The target is an RES family NAD+ phosphorylase from a Flavobacteriales bacterium, possibly a single domain of it.

Target sequence: MRVYRVTKTKWAGDLDGTGSARSGGRWNSPGVPVCYTALDADTALEELLGSGVPRSVLRQLYCLVEIEVEGRSDIRMPRLASMPEDWDQVPFGVATQRFGDALLREGALAIRVPSTRRKEGVNYVLNPRHPEFQERVKVVSVRPMADVLGE

Starting minibinder: MKKEEKIIVKKAKSFVRVIKEFIEDGDPGALKPLQKLLKKAYKEIKKLLKNKGFSKEAKKELRIILKAIKKLIRRVIRMRRRSRRRRRRR

Co-folded model of the target and the binder:
Amino acid sequence: MRVYRVTKTKWAGDLDGTGSARSGGRWNSPGVPVCYTALDADTALEELLGSGVPRSVLRQLYCLVEIEVEGRSDIRMPRLASMPEDWDQVPFGVATQRFGDALLREGALAIRVPSTRRKEGVNYVLNPRHPEFQERVKVVSVRPMADVLGE
Amino acid sequence: MKKEEKIIVKKAKSFVRVIKEFIEDGDPGALKPLQKLLKKAYKEIKKLLKNKGFSKEAKKELRIILKAIKKLIRRVIRMRRRSRRRRRRR
């Protein structure tokens, strides 16, 4: 399976989740490392634009990282009905963080979740602490956002 | 302040916020692009301040942002000079 991440160029090879652990995200509490990815590059881009990063900064200082996730074991795909009722609220709350934390504790390699930034967009929350992470999750390519976004 | 002016000011504030985060990261490889982005933004905001159609309130906000950008330009230039001196001593 191929997933995409738009990130600062200096962190292009870093999948360890240190950044997401600092403040947490929608699906992870602070202190819980994860790597946020999207099923397609447009969704990954919209996640950054929605957070307020200007396109000029994206072009100059960010990159598109293509990641291969090998195999299907421990890929958790929770149904929307099982998620907290307010999963899509902005700003996000602790209920979705606890939900994601629990699935990671149960041994998820990745969690498939809906995107709030793109209609029908899909994100994959990767677990760098999974025992098989190093052998199953690999960076395939890194492209400067200037090359992706054009003029 | 008009709706269009609010959007412009909000984008300029977001730009400054994001640039400050990169400076705090301390990546020497980011310094050249940071300086380029800051100088471009400085010129664009100066151009906006010459626009007589902008409200007094919006221009006040843009002047504050312009001062912040000027300060950041000087900081990035100093950081680049220190990086170069450590690599090539006289």

Every structure and every effect on binding below is a computational call from a model of the interface, not a measurement.

## Mutant 1: E21Y and P33Y

The starting design is the first reference. Binder E21, on helix 1, grazes target K8, and binder P33, on helix 2, rests against target L61. With tyrosine at both, computed binding is much weaker. The model cannot place the binder reliably. Lost charge near K8 or excess bulk beside L61 could be responsible.

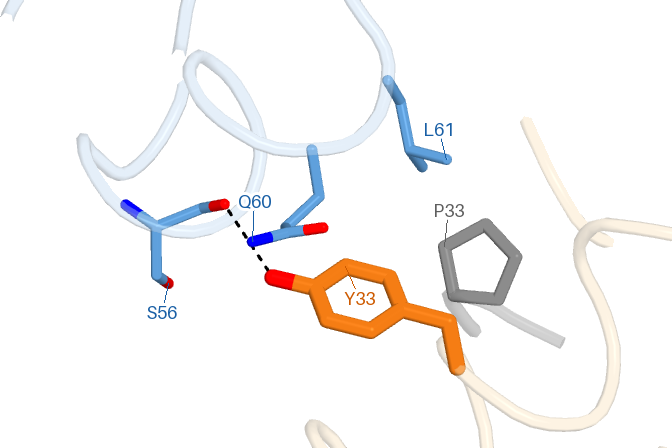
P33Y near target S56, Q60 and L61, with the old side chain gray, the new one orange and target residues blue. Here and below, any dashes link polar atoms that lie close in one sampled model; only those that persist from model to model count as bonds in the text.

## Mutant 2: F22N and A30I

Binder F22, on helix 1, lies against target K8, L61 and Y62, while A30, on helix 2, just reaches L61. Predicted binding moves downward. N22 keeps only L61, and although I30 now packs there too, binder L34 loses its contact. The isoleucine probably cannot make up for a ring that covers both the stem of K8 and Y62.

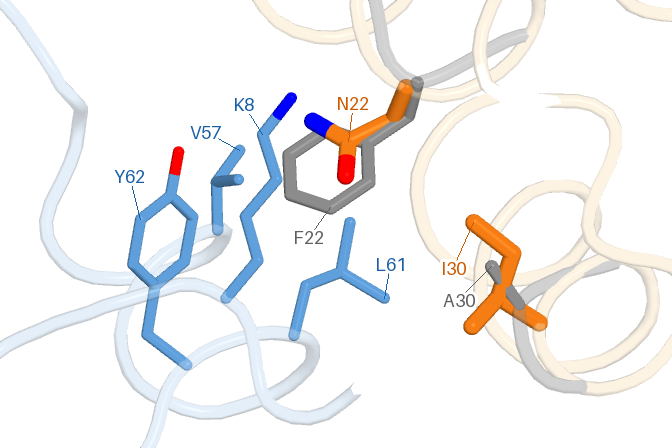
F22N and A30I with target K8, V57, L61 and Y62.

## Mutant 3: F22S and Y42K

Serine replaces the same binder ring, and lysine replaces Y42, a helix 2 residue with no lasting target contact. In the model, this seems to hurt binding badly. S22 only brushes target K8 and L61, and K42 stays clear. Binder D25 gains target W11, but P33 loses L61. The missing ring is again the likely cause.

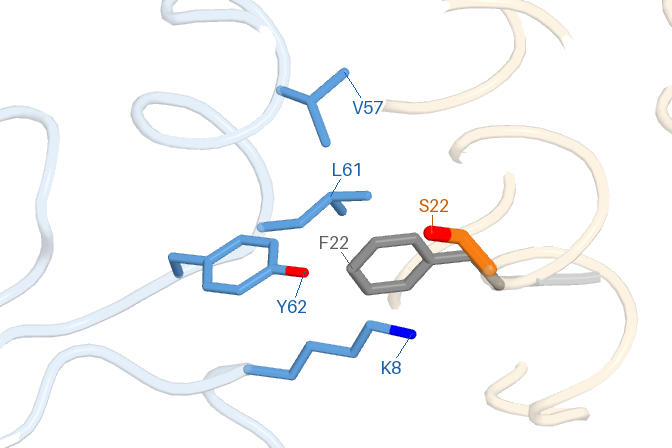
F22S with target K8, V57, L61 and Y62.

## Mutant 4: D25Q and L37Y

Binder D25, on helix 1, forms a salt bridge with target K8. Binder L37, on helix 2, sits against target S56, V57, Q60 and L61. The mutant is predicted to be a far worse binder than the reference, and has no dependable pose. Glutamine cannot pair charges with K8, and tyrosine brings a hydroxyl to a partly nonpolar patch. Either could matter.

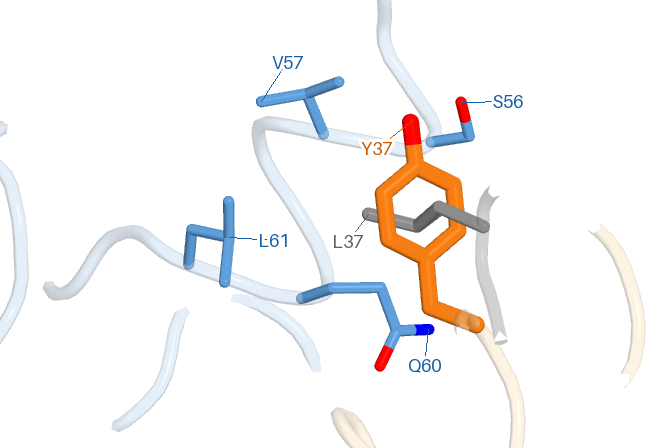
L37Y with target S56, V57, Q60 and L61.

## Mutant 5: E21Q and L37M

These edits neutralize the binder's acid at the edge of target K8 and put a flexible methionine in place of the leucine on V57 and L61. The change is predicted to hurt greatly, leaving the binder's placement uncertain. Both edits are mild, so the charge at 21 or the shape at 37 may matter more than it appears.

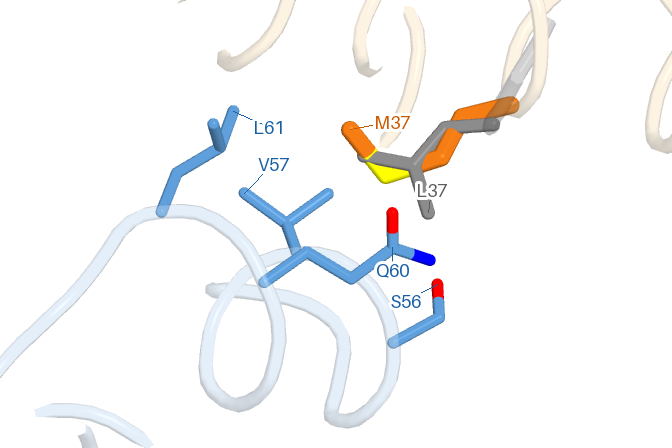
L37M with target S56, V57, Q60 and L61.

## Mutant 6: A30R and L34F

On binder helix 2, A30 skims target L61 and L34 presses against it. The model suggests that enlarging both severely hinders recognition. No reliable complex emerges. Crowding around L61 is plausible, as is repulsion between the arginine and nearby target lysines.

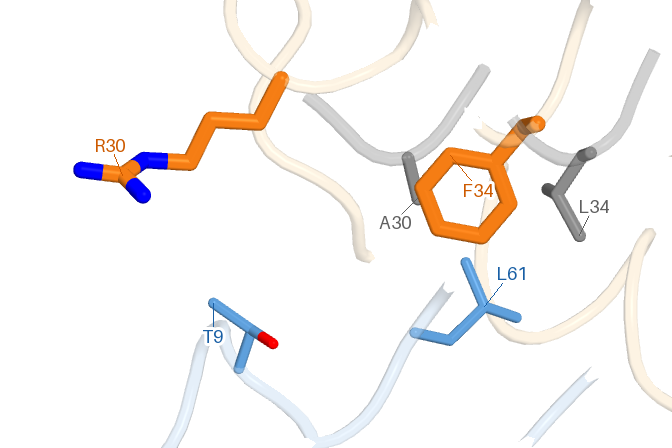
L34F and A30R with target T9 and L61.

## Mutant 7: E21D and P33A

The binder's acid that grazes target K8 is shortened, and its proline on target L61 becomes alanine. The computed result is tighter binding, and both edits enter the reference. D21 forms a salt bridge with K8, joining D25, while A33 keeps the L61 contact. The shorter acid may hold its charge in a better position, and alanine may suit the helix, but their shares cannot be separated.

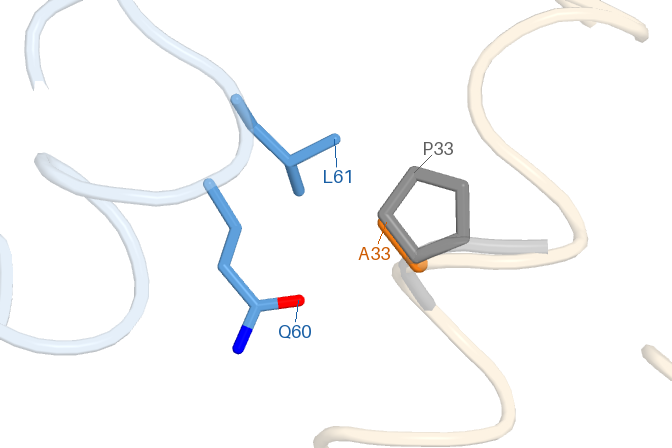
P33A with target Q60 and L61.

## Mutant 8: A30G and L34K

Binder A30, at the fringe of target L61, loses its methyl group, and L34, which packs on L61, becomes charged. Predicted binding falls steeply, with no trustworthy pose. Glycine tends to loosen a helix, and lysine is a poor partner for leucine, so both edits are suspects.

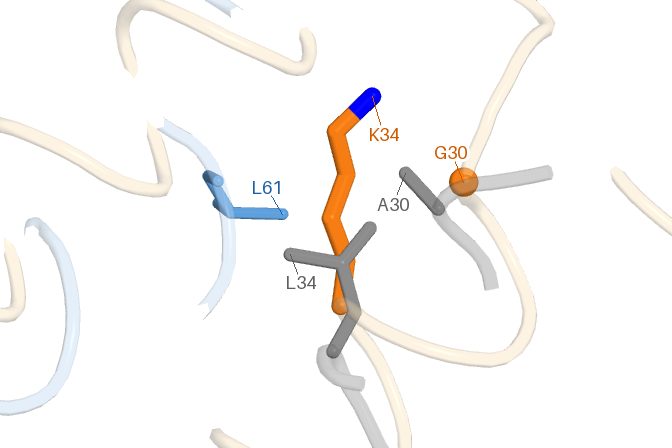
L34K and A30G beside target L61.

## Mutant 9: S14D and R90Q

Binder S14, on helix 1, lightly touches G52 in a target loop, while the terminal R90 has no regular contact. This pair seems to help modelled binding, and both edits are carried forward. D14 sits more fully against G52, and Q90 stays off the target. The closer fit is the likelier explanation, although both edits also reduce the binder's strong positive charge.

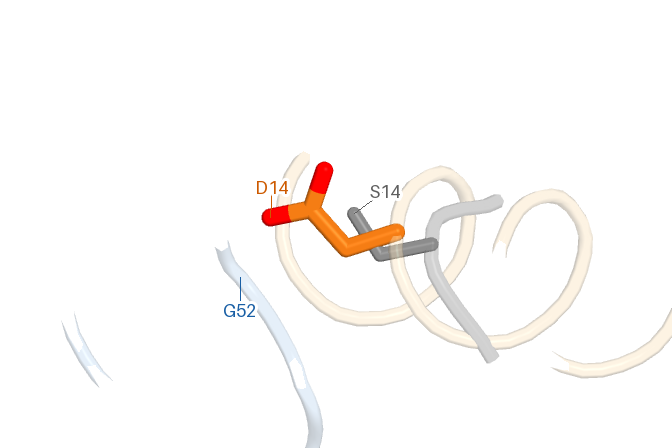
S14D beside target G52.

## Mutant 10: E4K and K47R

Neither binder E4, on helix 1, nor K47, on helix 2, engages the target consistently. In the prediction, the mutant looks neither better nor worse than the reference, which stays. The new side chains are also out of contact, which probably explains why even a charge reversal is tolerated.

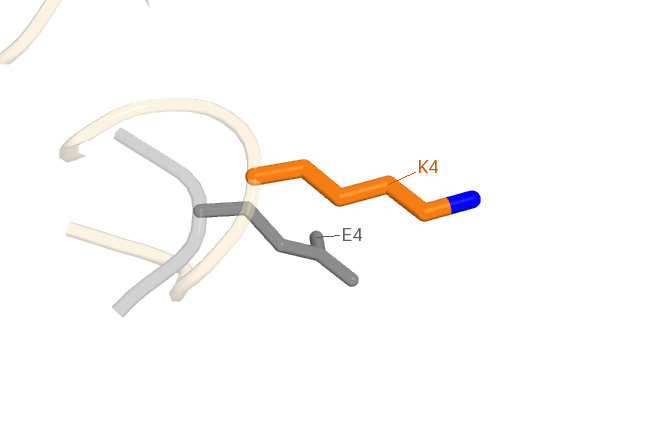
E4K, with no target residue near enough to draw.

## Mutant 11: R17L and L37Q

Binder R17, on helix 1, hydrogen bonds to the backbone of target S51, and L37 covers the patch around target V57 and L61. The change is predicted to hurt heavily, and the model settles on no clear pose. A leucine side chain cannot donate that hydrogen bond, and glutamine makes a nonpolar contact polar. Either might account for the result.

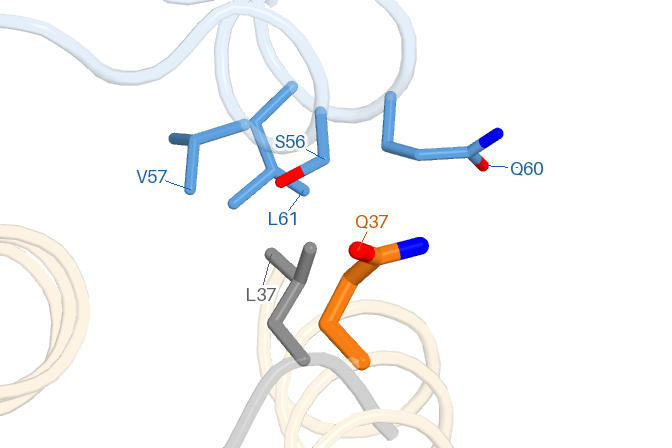
L37Q with target S56, V57, Q60 and L61.

## Mutant 12: Y42K and A68Q

Binder Y42, on helix 2, and A68, on helix 3, both lie outside the interface. The model suggests that these edits leave recognition about the same, so neither is kept. K42 and Q68 make no stable target contact. That Y42K is tolerated here points to F22S as the source of the loss in mutant 3.

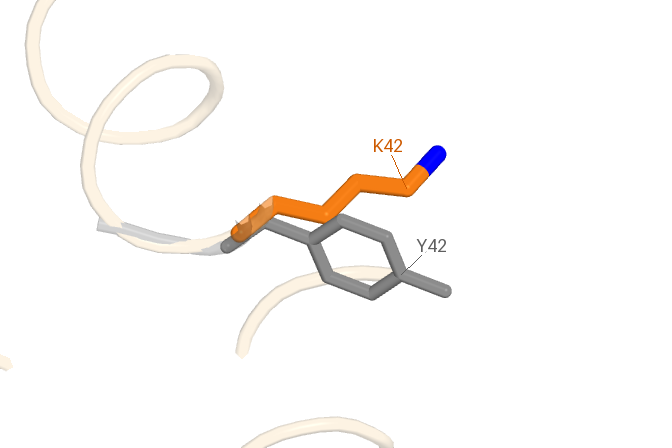
Y42K, with no target residue near enough to draw.

## Mutant 13: F15L and L37F

Binder F15, on helix 1, lies on target P54 and V57, and L37 meets target S56, V57, Q60 and L61. Computed binding is essentially unaltered after the swap, and the reference stays. L15 keeps only P54, and F37 keeps all but L61. Binder V18 loses P54 and L34 loses L61, while D25 adds packing against K8. The ring at 37 may partly offset the smaller residue at 15.

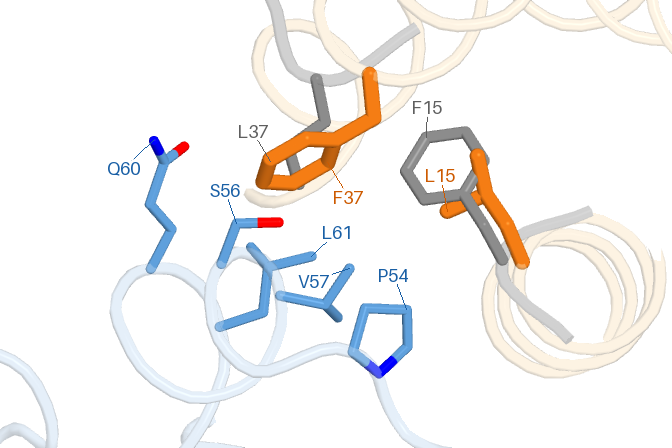
L37F and F15L with target P54, S56, V57, Q60 and L61.

## Mutant 14: D14A and R17H

Binder D14 rests on target G52, and R17 bonds to the backbone of neighboring S51. Predicted binding goes sharply downward. A14 hardly reaches G52, and H17 has no persistent contact. Both replacements appear too short to hold this target loop, though neither is tested alone.

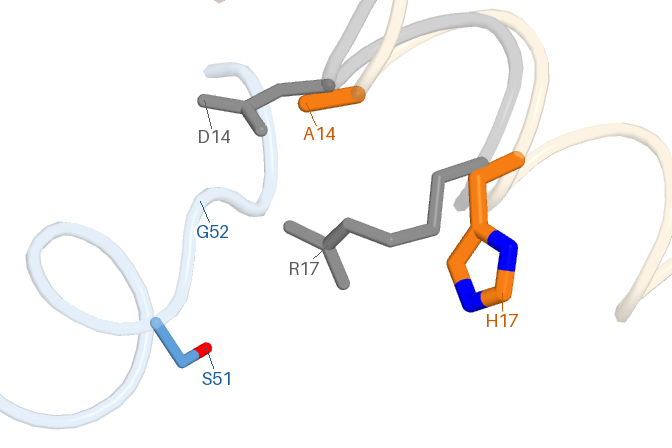
D14A and R17H with target S51 and G52.

## Mutant 15: F15I and L37F

Isoleucine replaces the binder's ring on target P54 and V57, and phenylalanine again replaces L37 on the adjoining patch. The combination seems to hurt predicted binding. F37 retains the leucine's contacts, but I15 only grazes P54, and binder L34 loses L61. This differs from mutant 13 only at position 15, so leucine is favored over isoleucine alongside F37, perhaps because branching close to the backbone fits P54 poorly.

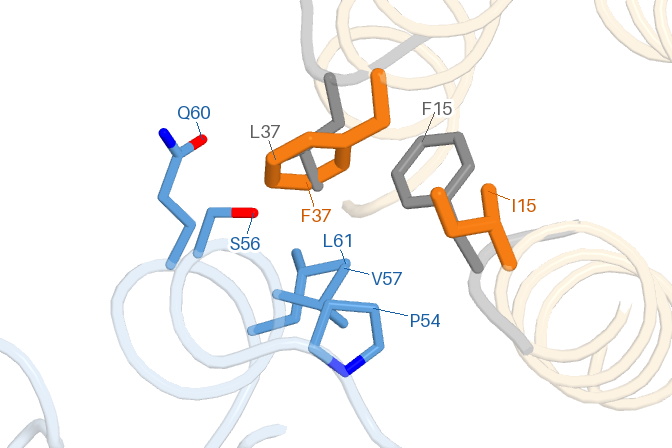
L37F and F15I with target P54, S56, V57, Q60 and L61.

## Mutant 16: F15V and R17N

Both edits shorten helix 1 side chains of the binder: F15, on target P54 and V57, and R17, bonded to target S51. The mutant looks like a much worse binder in the model, which finds no convincing placement. Valine probably covers too little surface, and asparagine probably falls short of S51.

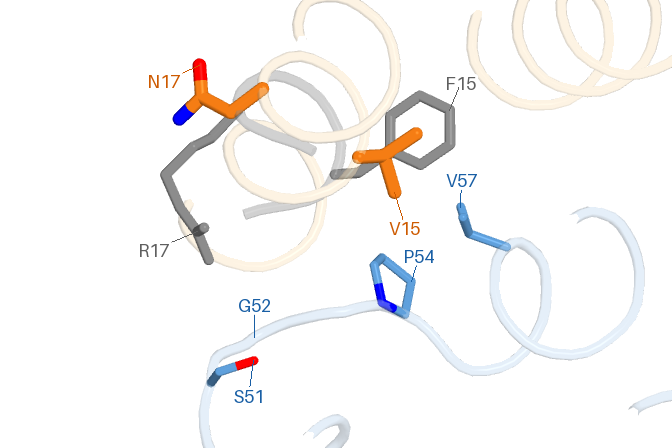
F15V and R17N with target S51, G52, P54 and V57.

## Mutant 17: A33P and L37F

Binder A33, on target L61, reverts to proline, and L37, spanning target S56, V57, Q60 and L61, becomes phenylalanine. The change is predicted to do little, and the reference stays. P33 touches Q60 and L61, F37 keeps the leucine's contacts, and V57 passes from binder F15 to F22. Tolerance of proline hints that E21D drives the gain in mutant 7, although F37 could mask a cost.

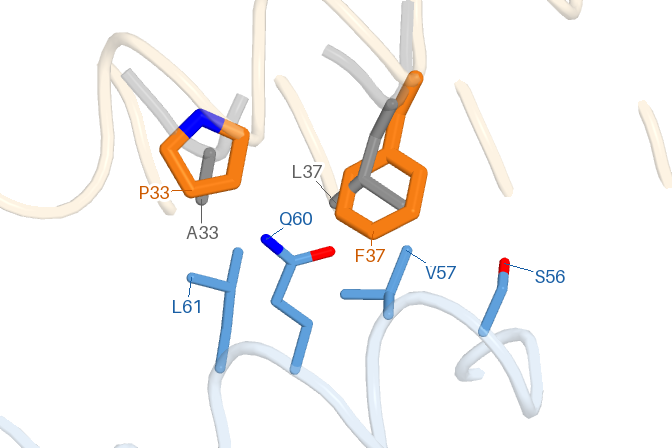
L37F and A33P with target S56, V57, Q60 and L61.

## The resulting design

The best design is mutant 9, which carries S14D, E21D, P33A and R90Q. It is predicted to bind better than the start, with a confidently modelled interface.

Final sequence: MKKEEKIIVKKAKDFVRVIKDFIEDGDPGALKALQKLLKKAYKEIKKLLKNKGFSKEAKKELRIILKAIKKLIRRVIRMRRRSRRRRRRQ

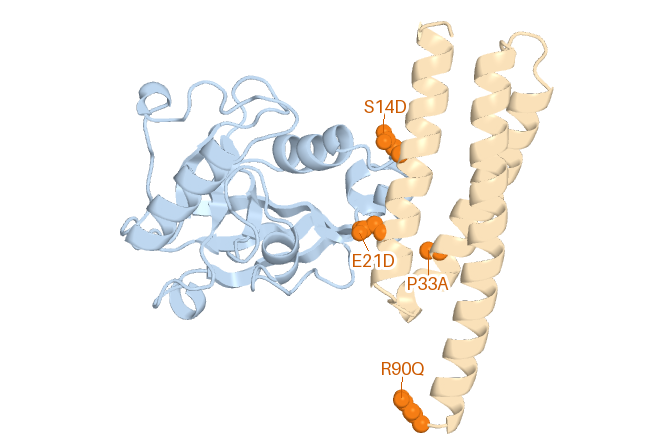
The final complex, with the target pale blue, the binder pale orange and side chains that differ from the start as orange spheres.

## What this target wants

The predictions favor a nonpolar center on binder helices 1 and 2. F15 covers target P54 and V57, V18 meets V53 and P54, and F22 spans K8, L61 and Y62. L34 and L37 close around L61, with L37 also reaching S56, V57 and Q60. Phenylalanine can serve at 37, and leucine at 15 alongside it, without a predicted gain. Position 33 suits a compact alanine or proline, and no tested replacement for A30 appears in an improved design.

Around that center, the model favors aspartates at 21 and 25 for target K8, aspartate at 14 against G52, and arginine at 17 for the S51 backbone. Binder D27, never edited, lies against target K10. Positions 4, 42, 47 and 68 tolerate the edits tried.

The predictions argue against small polar residues at 22, isoleucine or valine at 15, shortening R17, neutralizing the acids near K8, and adding bulk or charge at 30 and 34. Tyrosine at 33, and tyrosine, methionine or glutamine at 37, appear only in mutants predicted to be much weaker. Every mutant carries a pair of edits, so most of these single-position preferences remain inferences.